The target is ADP-ribose pyrophosphatase from Methanocella, or possibly one domain of it, with the sequence: MVERFIVACYGIVLKDHCLLMVRQGKGHWAGKWILPGGKLESGETLEACVEREIFEETCCRAKAVRQLATISSYSPESLFEKQVVLVFYLCEYLEGEPVRGDGVRAAAWIGEDQFTRLAINETVPQQVFNAVSSACLDTSRFPAVFFNFAGPRGEPLQVK

The starting design is a minibinder of 74 residues: SNRFIIFAILKNLVRDELKARGEFTPEVRRRYLEAYDRAVREAETKEEHAEILLREAPVPPEFREEFRRRVRAL

In silico complex, binder last:
Amino acid sequence: MVERFIVACYGIVLKDHCLLMVRQGKGHWAGKWILPGGKLESGETLEACVEREIFEETCCRAKAVRQLATISSYSPESLFEKQVVLVFYLCEYLEGEPVRGDGVRAAAWIGEDQFTRLAINETVPQQVFNAVSSACLDTSRFPAVFFNFAGPRGEPLQVK
Amino acid sequence: SNRFIIFAILKNLVRDELKARGEFTPEVRRRYLEAYDRAVREAETKEEHAEILLREAPVPPEFREEFRRRVRAL
Repeated sequence: MVERFIVACYGIVLKDHCLLMVRQGKGHWAGKWILPGGKLESGETLEACVEREIFEETCCRAKAVRQLATISSYSPESLFEKQVVLVFYLCEYLEGEPVRGDGVRAAAWIGEDQFTRLAINETVPQQVFNAVSSACLDTSRFPAVFFNFAGPRGEPLQVK
Repeated sequence: SNRFIIFAILKNLVRDELKARGEFTPEVRRRYLEAYDRAVREAETKEEHAEILLREAPVPPEFREEFRRRVRAL
């Protein structure tokens, strides 16, 4: 039987030192806080996918600026026979205030300390935590204001 | 202050091992949260921040020097 592959795109959107997040309603991460995003549909680019999903889930508009990471992930027990490719984009906030949309239980701006508390309690999946941490370390592409969510300076850093 | 990044380094070093030992319990997570909050209130440098986390959270001894090394490299 041919194994199925899913491409899902997620957006890291910052405004005023807060991260745009959604609480997933159903699916693999039901009840968890994740980045807005979802499955690539036929006929759209990766950038269009993430921009569409951000609007559908949060009513916010954002523009994909740079692909930050692509991760191959084999989902736990609930996704047997499926391989998921997760694509993370750094996005520029354009407009709108978070209002929960289709398929999500909540949409909100999440500050640094609240994000940390959610992550400690495993309410943010590790893959999402890793993507956000990596974005905060990648200072070469963004102004100091954007970087201030997680770090003291806008310079790129190497862990080690 | 690199408070989020310093915590992220620590979590990524220890999480899988603590879970494998059955030690990433609600009580241990609460201690990590309390350590984070204390470091945010009290630390003035990245080194102080790391030492507060190591003092206040149940960090396995084998990760302590690697954590310090990574924080110094920030």

The site is a mostly helical surface running from target Glu112 to Leu137, with loop residues Asn148 and Phe149 alongside. It mixes nonpolar side chains, including Phe115, Ile120, Phe129 and Leu137, with the charges of Glu112, Asp113, Arg117 and Glu122. The binder meets it with its first two helices and the loop between them. All structures and binding effects described here are computed estimates, and none has been measured. Each round edits the incumbent, the best design so far, and is judged against it.

Round 1 makes the edit Phe4→Asn in the binder's first helix, and predicted affinity falls sharply. Phe4 rests against target Glu112, Phe115, Phe129 and Ser133, whereas the variant cannot be placed reliably on the target. A small polar amide probably cannot replace the ring's nonpolar surface, which the starting design appears to depend on.

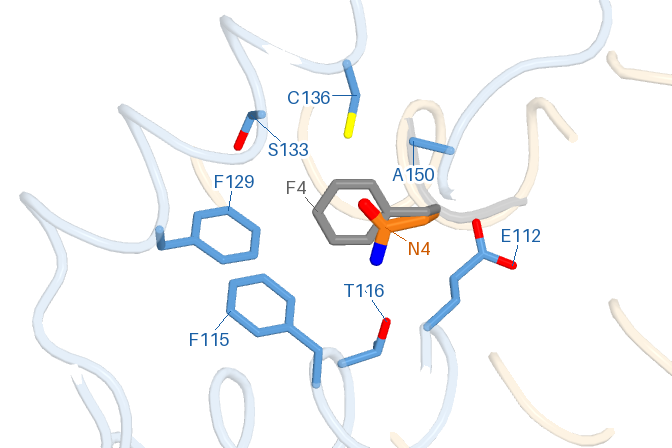
Phe4→Asn, with the variant overlaid on the earlier pose near Glu112, Phe115, Phe129 and Ser133; the old side chain is gray, the new one orange and the target's residues blue. The close-ups each come from a single predicted structure, whose polar contacts are dashed; the text goes by what most predictions agree on, which may be fewer bonds.

Round 2 combines Ser1→Glu and Leu33→Gln, and predicted affinity is essentially unchanged. Neither residue at the binder's amino terminus holds a steady contact. In the second helix, Gln33 lies against target Arg117 and Ile120 as leucine does, and adds a hydrogen bond to Asn121. That bond may merely repay the cost of taking an amide out of water. The starting design remains the incumbent.

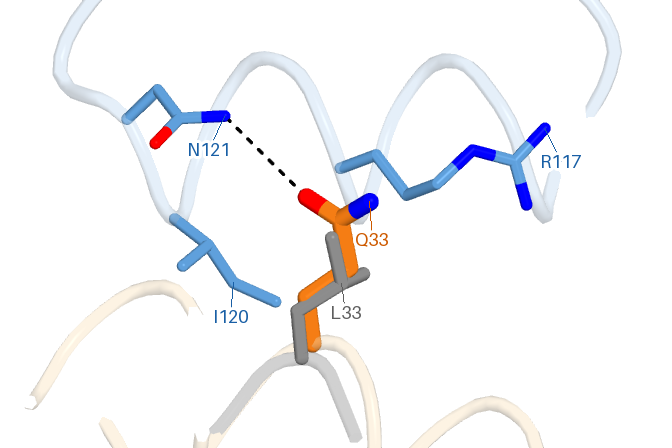
Leu33→Gln beside target Arg117, Ile120 and Asn121.

Round 3 introduces Ile5→Ala and Leu33→Ala, which together are predicted to strengthen binding. Ala5 only grazes target Leu137, against which isoleucine sits, and Ala33 keeps Ile120 but gives up Arg117. Meanwhile, the backbone of binder Phe4 gains a hydrogen bond to target Glu112. Smaller side chains may let the helices settle more comfortably, although neither edit can be credited alone. Both are carried forward.

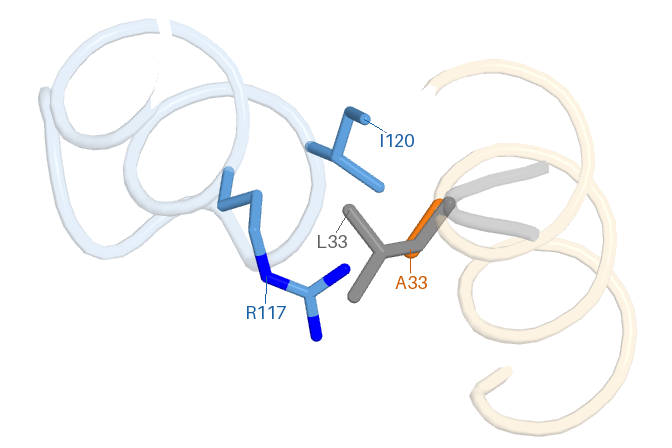
Leu33→Ala beside target Arg117 and Ile120.

With Arg15→Pro and Phe24→Tyr in round 4, predicted affinity rises. Pro15, in the first helix, abandons arginine's hydrogen bond and close contact with target Gln126. Tyr24, in the connecting loop, keeps the ring against target Glu122 and adds a hydrogen bond to the backbone of Ile120. Binder Arg29 also gains a salt bridge to Glu122, and binder Tyr32 meets Ile120. Since proline usually strains a helix, the tyrosine is the likelier source of the gain, but the pair does not separate them. Both enter the incumbent.

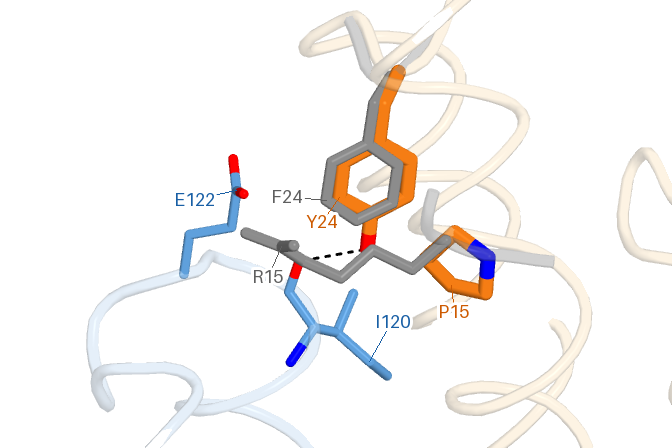
Phe24→Tyr and Arg15→Pro with target Ile120 and Glu122, the old binder overlaid on the new pose.

The Ser1→Phe variant of round 5 is expected to be a weaker binder. Serine has no steady partner, and the new ring only brushes target Arg153. Binder Phe4 gains target Phe149, but binder Arg29 loses its salt bridge to Glu122 and Ala33 leaves Ile120. A bulky, largely exposed ring may shift the pose while burying little in return. Ser1 stays.

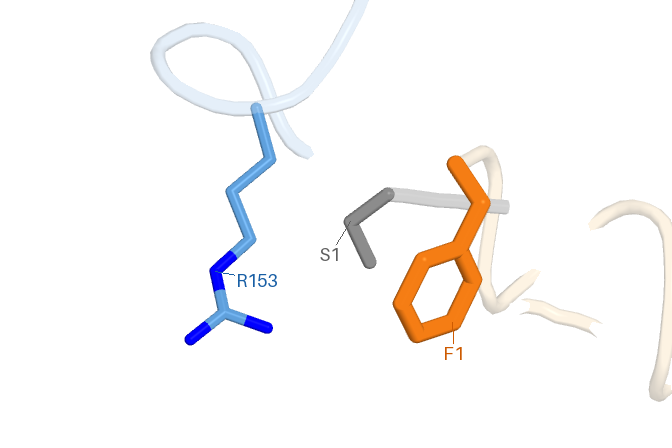
Ser1→Phe near target Arg153, the old binder overlaid on the new pose.

Round 6 pairs Tyr24→His with Tyr36→Leu and is predicted to weaken binding severely. In the incumbent, Tyr24 hydrogen bonds to the backbone of target Ile120, while Tyr36, in the second helix, hydrogen bonds to Asp113 and leans on Asp113 and Thr116. The variant has no dependable bound arrangement. Histidine has a shorter reach and leucine has no hydroxyl, so either edit could be responsible. Both tyrosines are retained.

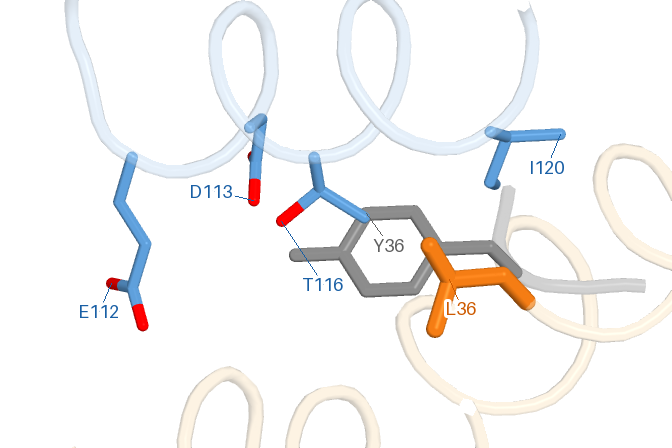
Tyr36→Leu near target Glu112, Asp113, Thr116 and Ile120.

In round 7, Ala8→Asp lowers predicted affinity. The alanine's methyl group sits against target Phe129 from the first helix. Aspartate instead hydrogen bonds to Ser133 and touches Leu137, while binder Tyr32 and Ala33 lose Ile120. Burying a charge beside nonpolar side chains probably costs more than the hydrogen bond returns, and the edit is dropped.

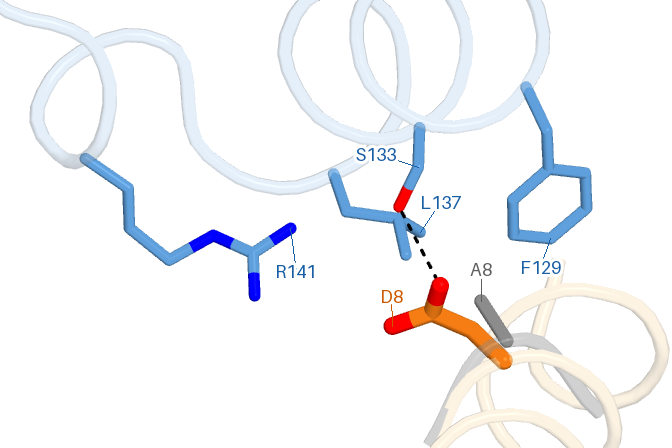
Ala8→Asp among target Phe129, Ser133 and Leu137.

Round 8 tries Ala8→Lys with Asn12→Leu, giving what is expected to be a much weaker binder. Lys8 lies against target Ser133 rather than Phe129. One turn along the helix, Leu12 loses even the light touch that asparagine has on Gln126, Phe129 and Asn130. Binder Arg29 and Tyr32 also leave target Ile120. The edits cannot be separated, but together with round 7 the result suggests that position 8 suits a small, uncharged residue. Neither is kept.

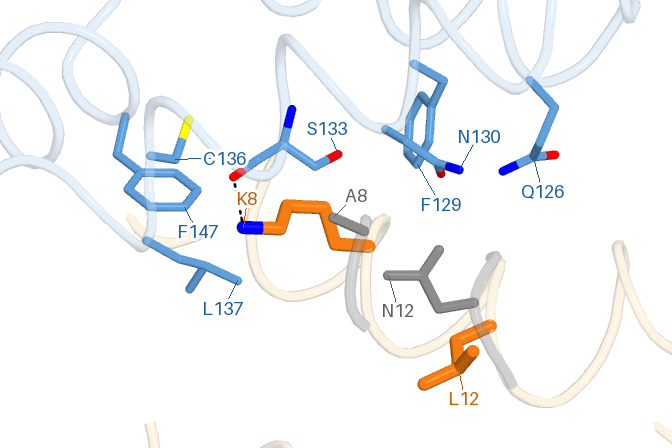
Ala8→Lys and Asn12→Leu near target Gln126, Phe129, Asn130 and Ser133.

Round 9 makes the edit Lys11→Phe, which is predicted to strengthen binding. In the first helix, lysine stretches across target Ala119 and Phe129 and hydrogen bonds to Gln126. Phenylalanine contacts Ala119, Ile120, Gln126 and Phe129, with a backbone hydrogen bond to Gln126, and binder Asn12 now hydrogen bonds to Ser133. A broad ring plausibly covers this mostly nonpolar patch better than a flexible, charged chain. Phe11 joins the incumbent.

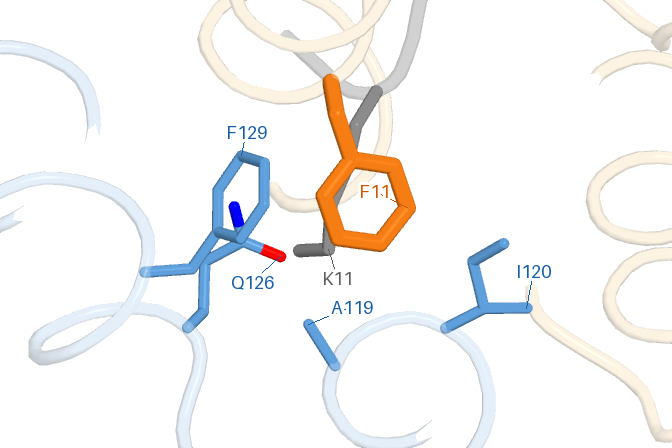
Lys11→Phe among target Ala119, Ile120, Gln126 and Phe129.

Round 10 applies Phe4→Asn to this incumbent, and predicted affinity stays about level. Asparagine exchanges the ring's contacts with target Glu112, Phe115, Phe129, Ser133 and Cys136 for a hydrogen bond to Glu112, and binder Arg3 loses its salt bridges to Glu112 and Asp113. These losses do not explain the neutral outcome. The edits accumulated since round 1 may now hold the pose without this ring, so the cost of an edit depends on its background. With no gain on offer, Phe4 stays.

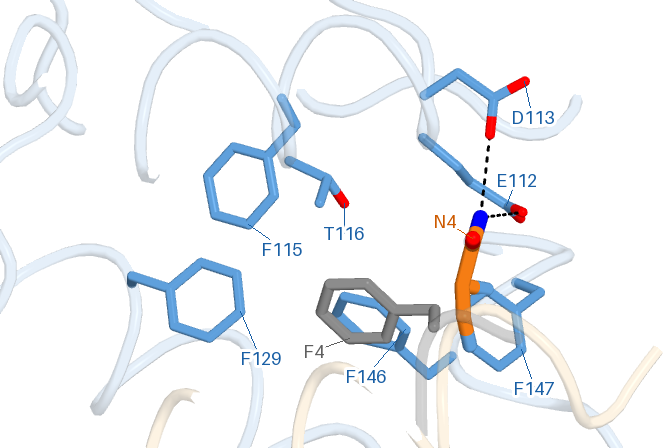
Phe4→Asn near target Glu112, Asp113, Phe115 and Phe129.

Leu74→Phe, in round 11, makes little difference to predicted binding. At the binder's carboxyl terminus, leucine skims target Leu137 and phenylalanine settles against it more fully. An added contact at a presumably mobile chain end seems to be worth little, and the incumbent keeps Leu74.

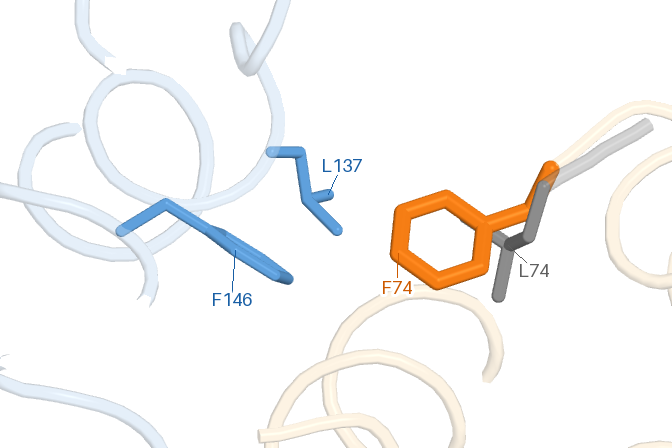
Leu74→Phe near target Leu137 and Phe146, the old binder overlaid on the new pose.

In round 12 the edit is Phe11→Leu, and predicted affinity falls. Leucine still reaches target Ile120 and Phe129, but loses Ala119 and Gln126, including the backbone hydrogen bond. Since phenylalanine outperforms both lysine and leucine, the position appears to reward the breadth of a ring as well as nonpolar character. Phe11 is retained.

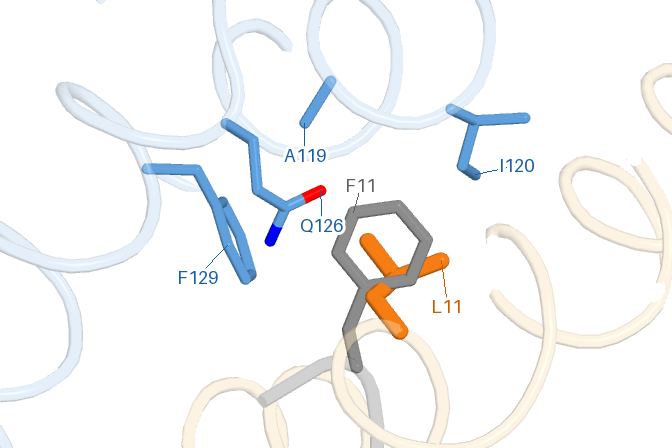
Phe11→Leu among target Ala119, Ile120, Gln126 and Phe129.

Round 13 makes the edit Pro15→Arg, and the result is expected to be a stronger binder. Proline hardly reaches target Gln126, whereas arginine lies against it and forms a salt bridge with Glu122. Binder Asn2 gains a hydrogen bond to target Asn148 and Ile9 meets Leu137, although Phe11 gives up Ile120 and its backbone bond to Gln126. The charge pairing and a more regular helix probably both help. This return to the starting residue also supports Tyr24 as the useful edit of round 4, though the background has changed. Arg15 is carried forward.

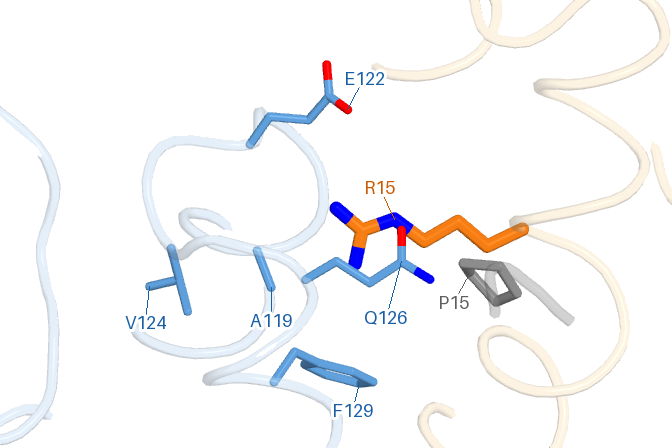
Pro15→Arg near target Glu122, Val124 and Gln126.

Round 14 combines Arg3→Met and Phe4→Arg, and predicted affinity drops steeply. Met3 has no steady contact, and Arg4 takes over the salt bridges that Arg3 makes with target Glu112 and Asp113. The charge pairing thus survives, but the ring's contacts with Phe115, Phe129, Ser133, Cys136 and Phe149 disappear, as does the hydrogen bond from binder Asn2 to Asn148. Moving the charge into the ring's place may unseat this end of the helix, although the blame cannot be divided between the edits. Both are discarded.

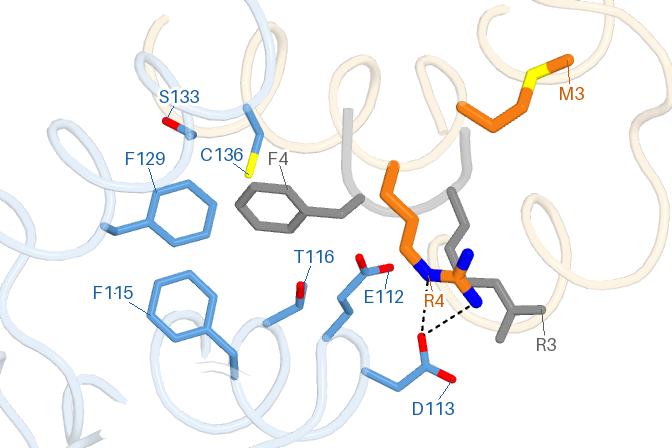
Phe4→Arg and Arg3→Met near target Glu112, Asp113, Phe115 and Phe129.

Phe4→Ile, in round 15, is predicted to weaken binding. Isoleucine keeps target Glu112 and Ser133 but no longer reaches Phe115, Phe129, Cys136 or Phe149. Binder Asn2 and Asn12 lose their hydrogen bonds, and Ala5 replaces Ile9 against Leu137, suggesting that the helix shifts. A shorter, branched side chain seems a poor substitute for the ring in this background, although round 10 shows that the ring is not always required. Phe4 remains.

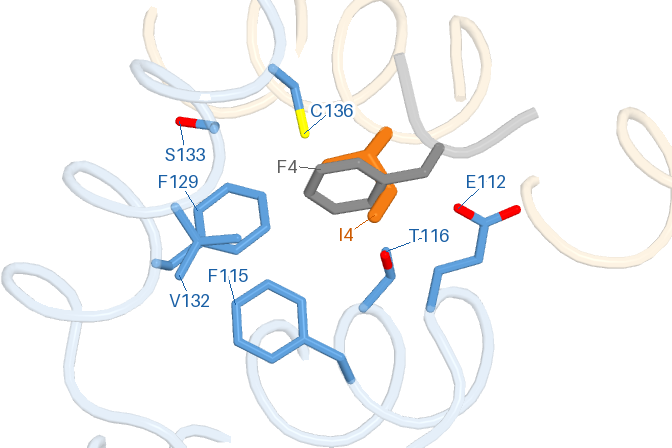
Phe4→Ile among target Glu112, Phe115, Phe129, Ser133 and Cys136.

Round 16 introduces Ser1→Lys, with no appreciable change in predicted affinity. Serine lightly touches target Asn148, and lysine finds no steady partner. Binder Asn2 loses its hydrogen bond to Asn148 while Arg15 gains one to Asn130. The lysine probably stays in solvent, and the incumbent is unchanged.

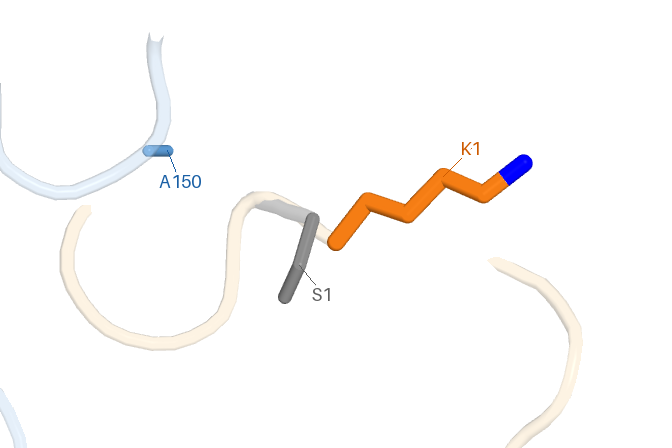
Ser1→Lys near target Ala150.

The best design overall is the incumbent from round 13, which differs from the start by Ile5→Ala, Lys11→Phe, Phe24→Tyr and Leu33→Ala. Its interface is modelled with confidence, and it is expected to be a much stronger binder than the starting design. Its sequence is: SNRFAIFAILFNLVRDELKARGEYTPEVRRRYAEAYDRAVREAETKEEHAEILLREAPVPPEFREEFRRRVRAL

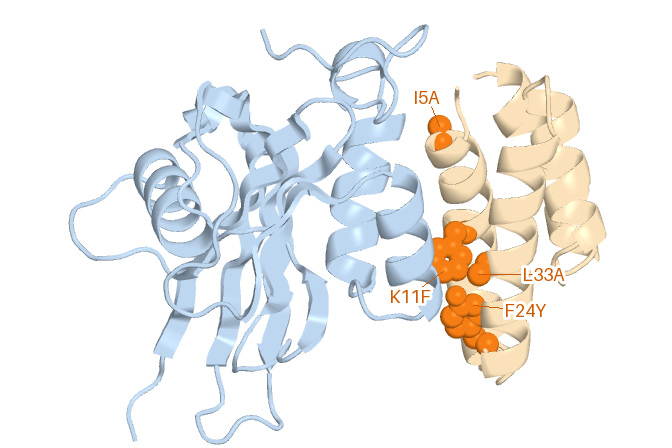
The whole final complex, with the target pale blue, the binder pale orange and the side chains that differ from the start as orange spheres.

For this target, the predictions favor a first helix that surrounds target Phe129 with nonpolar side chains: aromatic rings at binder positions 4 and 11, and a small alanine at position 8 between them. Binder Phe7 and Tyr32 cover target Ile120, though neither is tested by an edit, and alanines at positions 5 and 33 are favored as a pair. Around this core, the predictions favor tyrosines at 24 and 36, hydrogen bonding to the target's Ile120 backbone and Asp113 respectively, and arginine at 15 facing Glu122. The modelled interface pairs other charges as well, with binder Arg3 against Glu112 and Asp113, Lys19 and Arg29 against Glu122, and Asp37 against Arg117.

The predictions argue against a charge at position 8, proline at 15, an aliphatic residue in place of the ring at 4 or 11, shifting the arginine from 3 to 4, and replacing both tyrosines at once. The edits at the chain ends bring no predicted gain, and a bulky ring at position 1 is best avoided.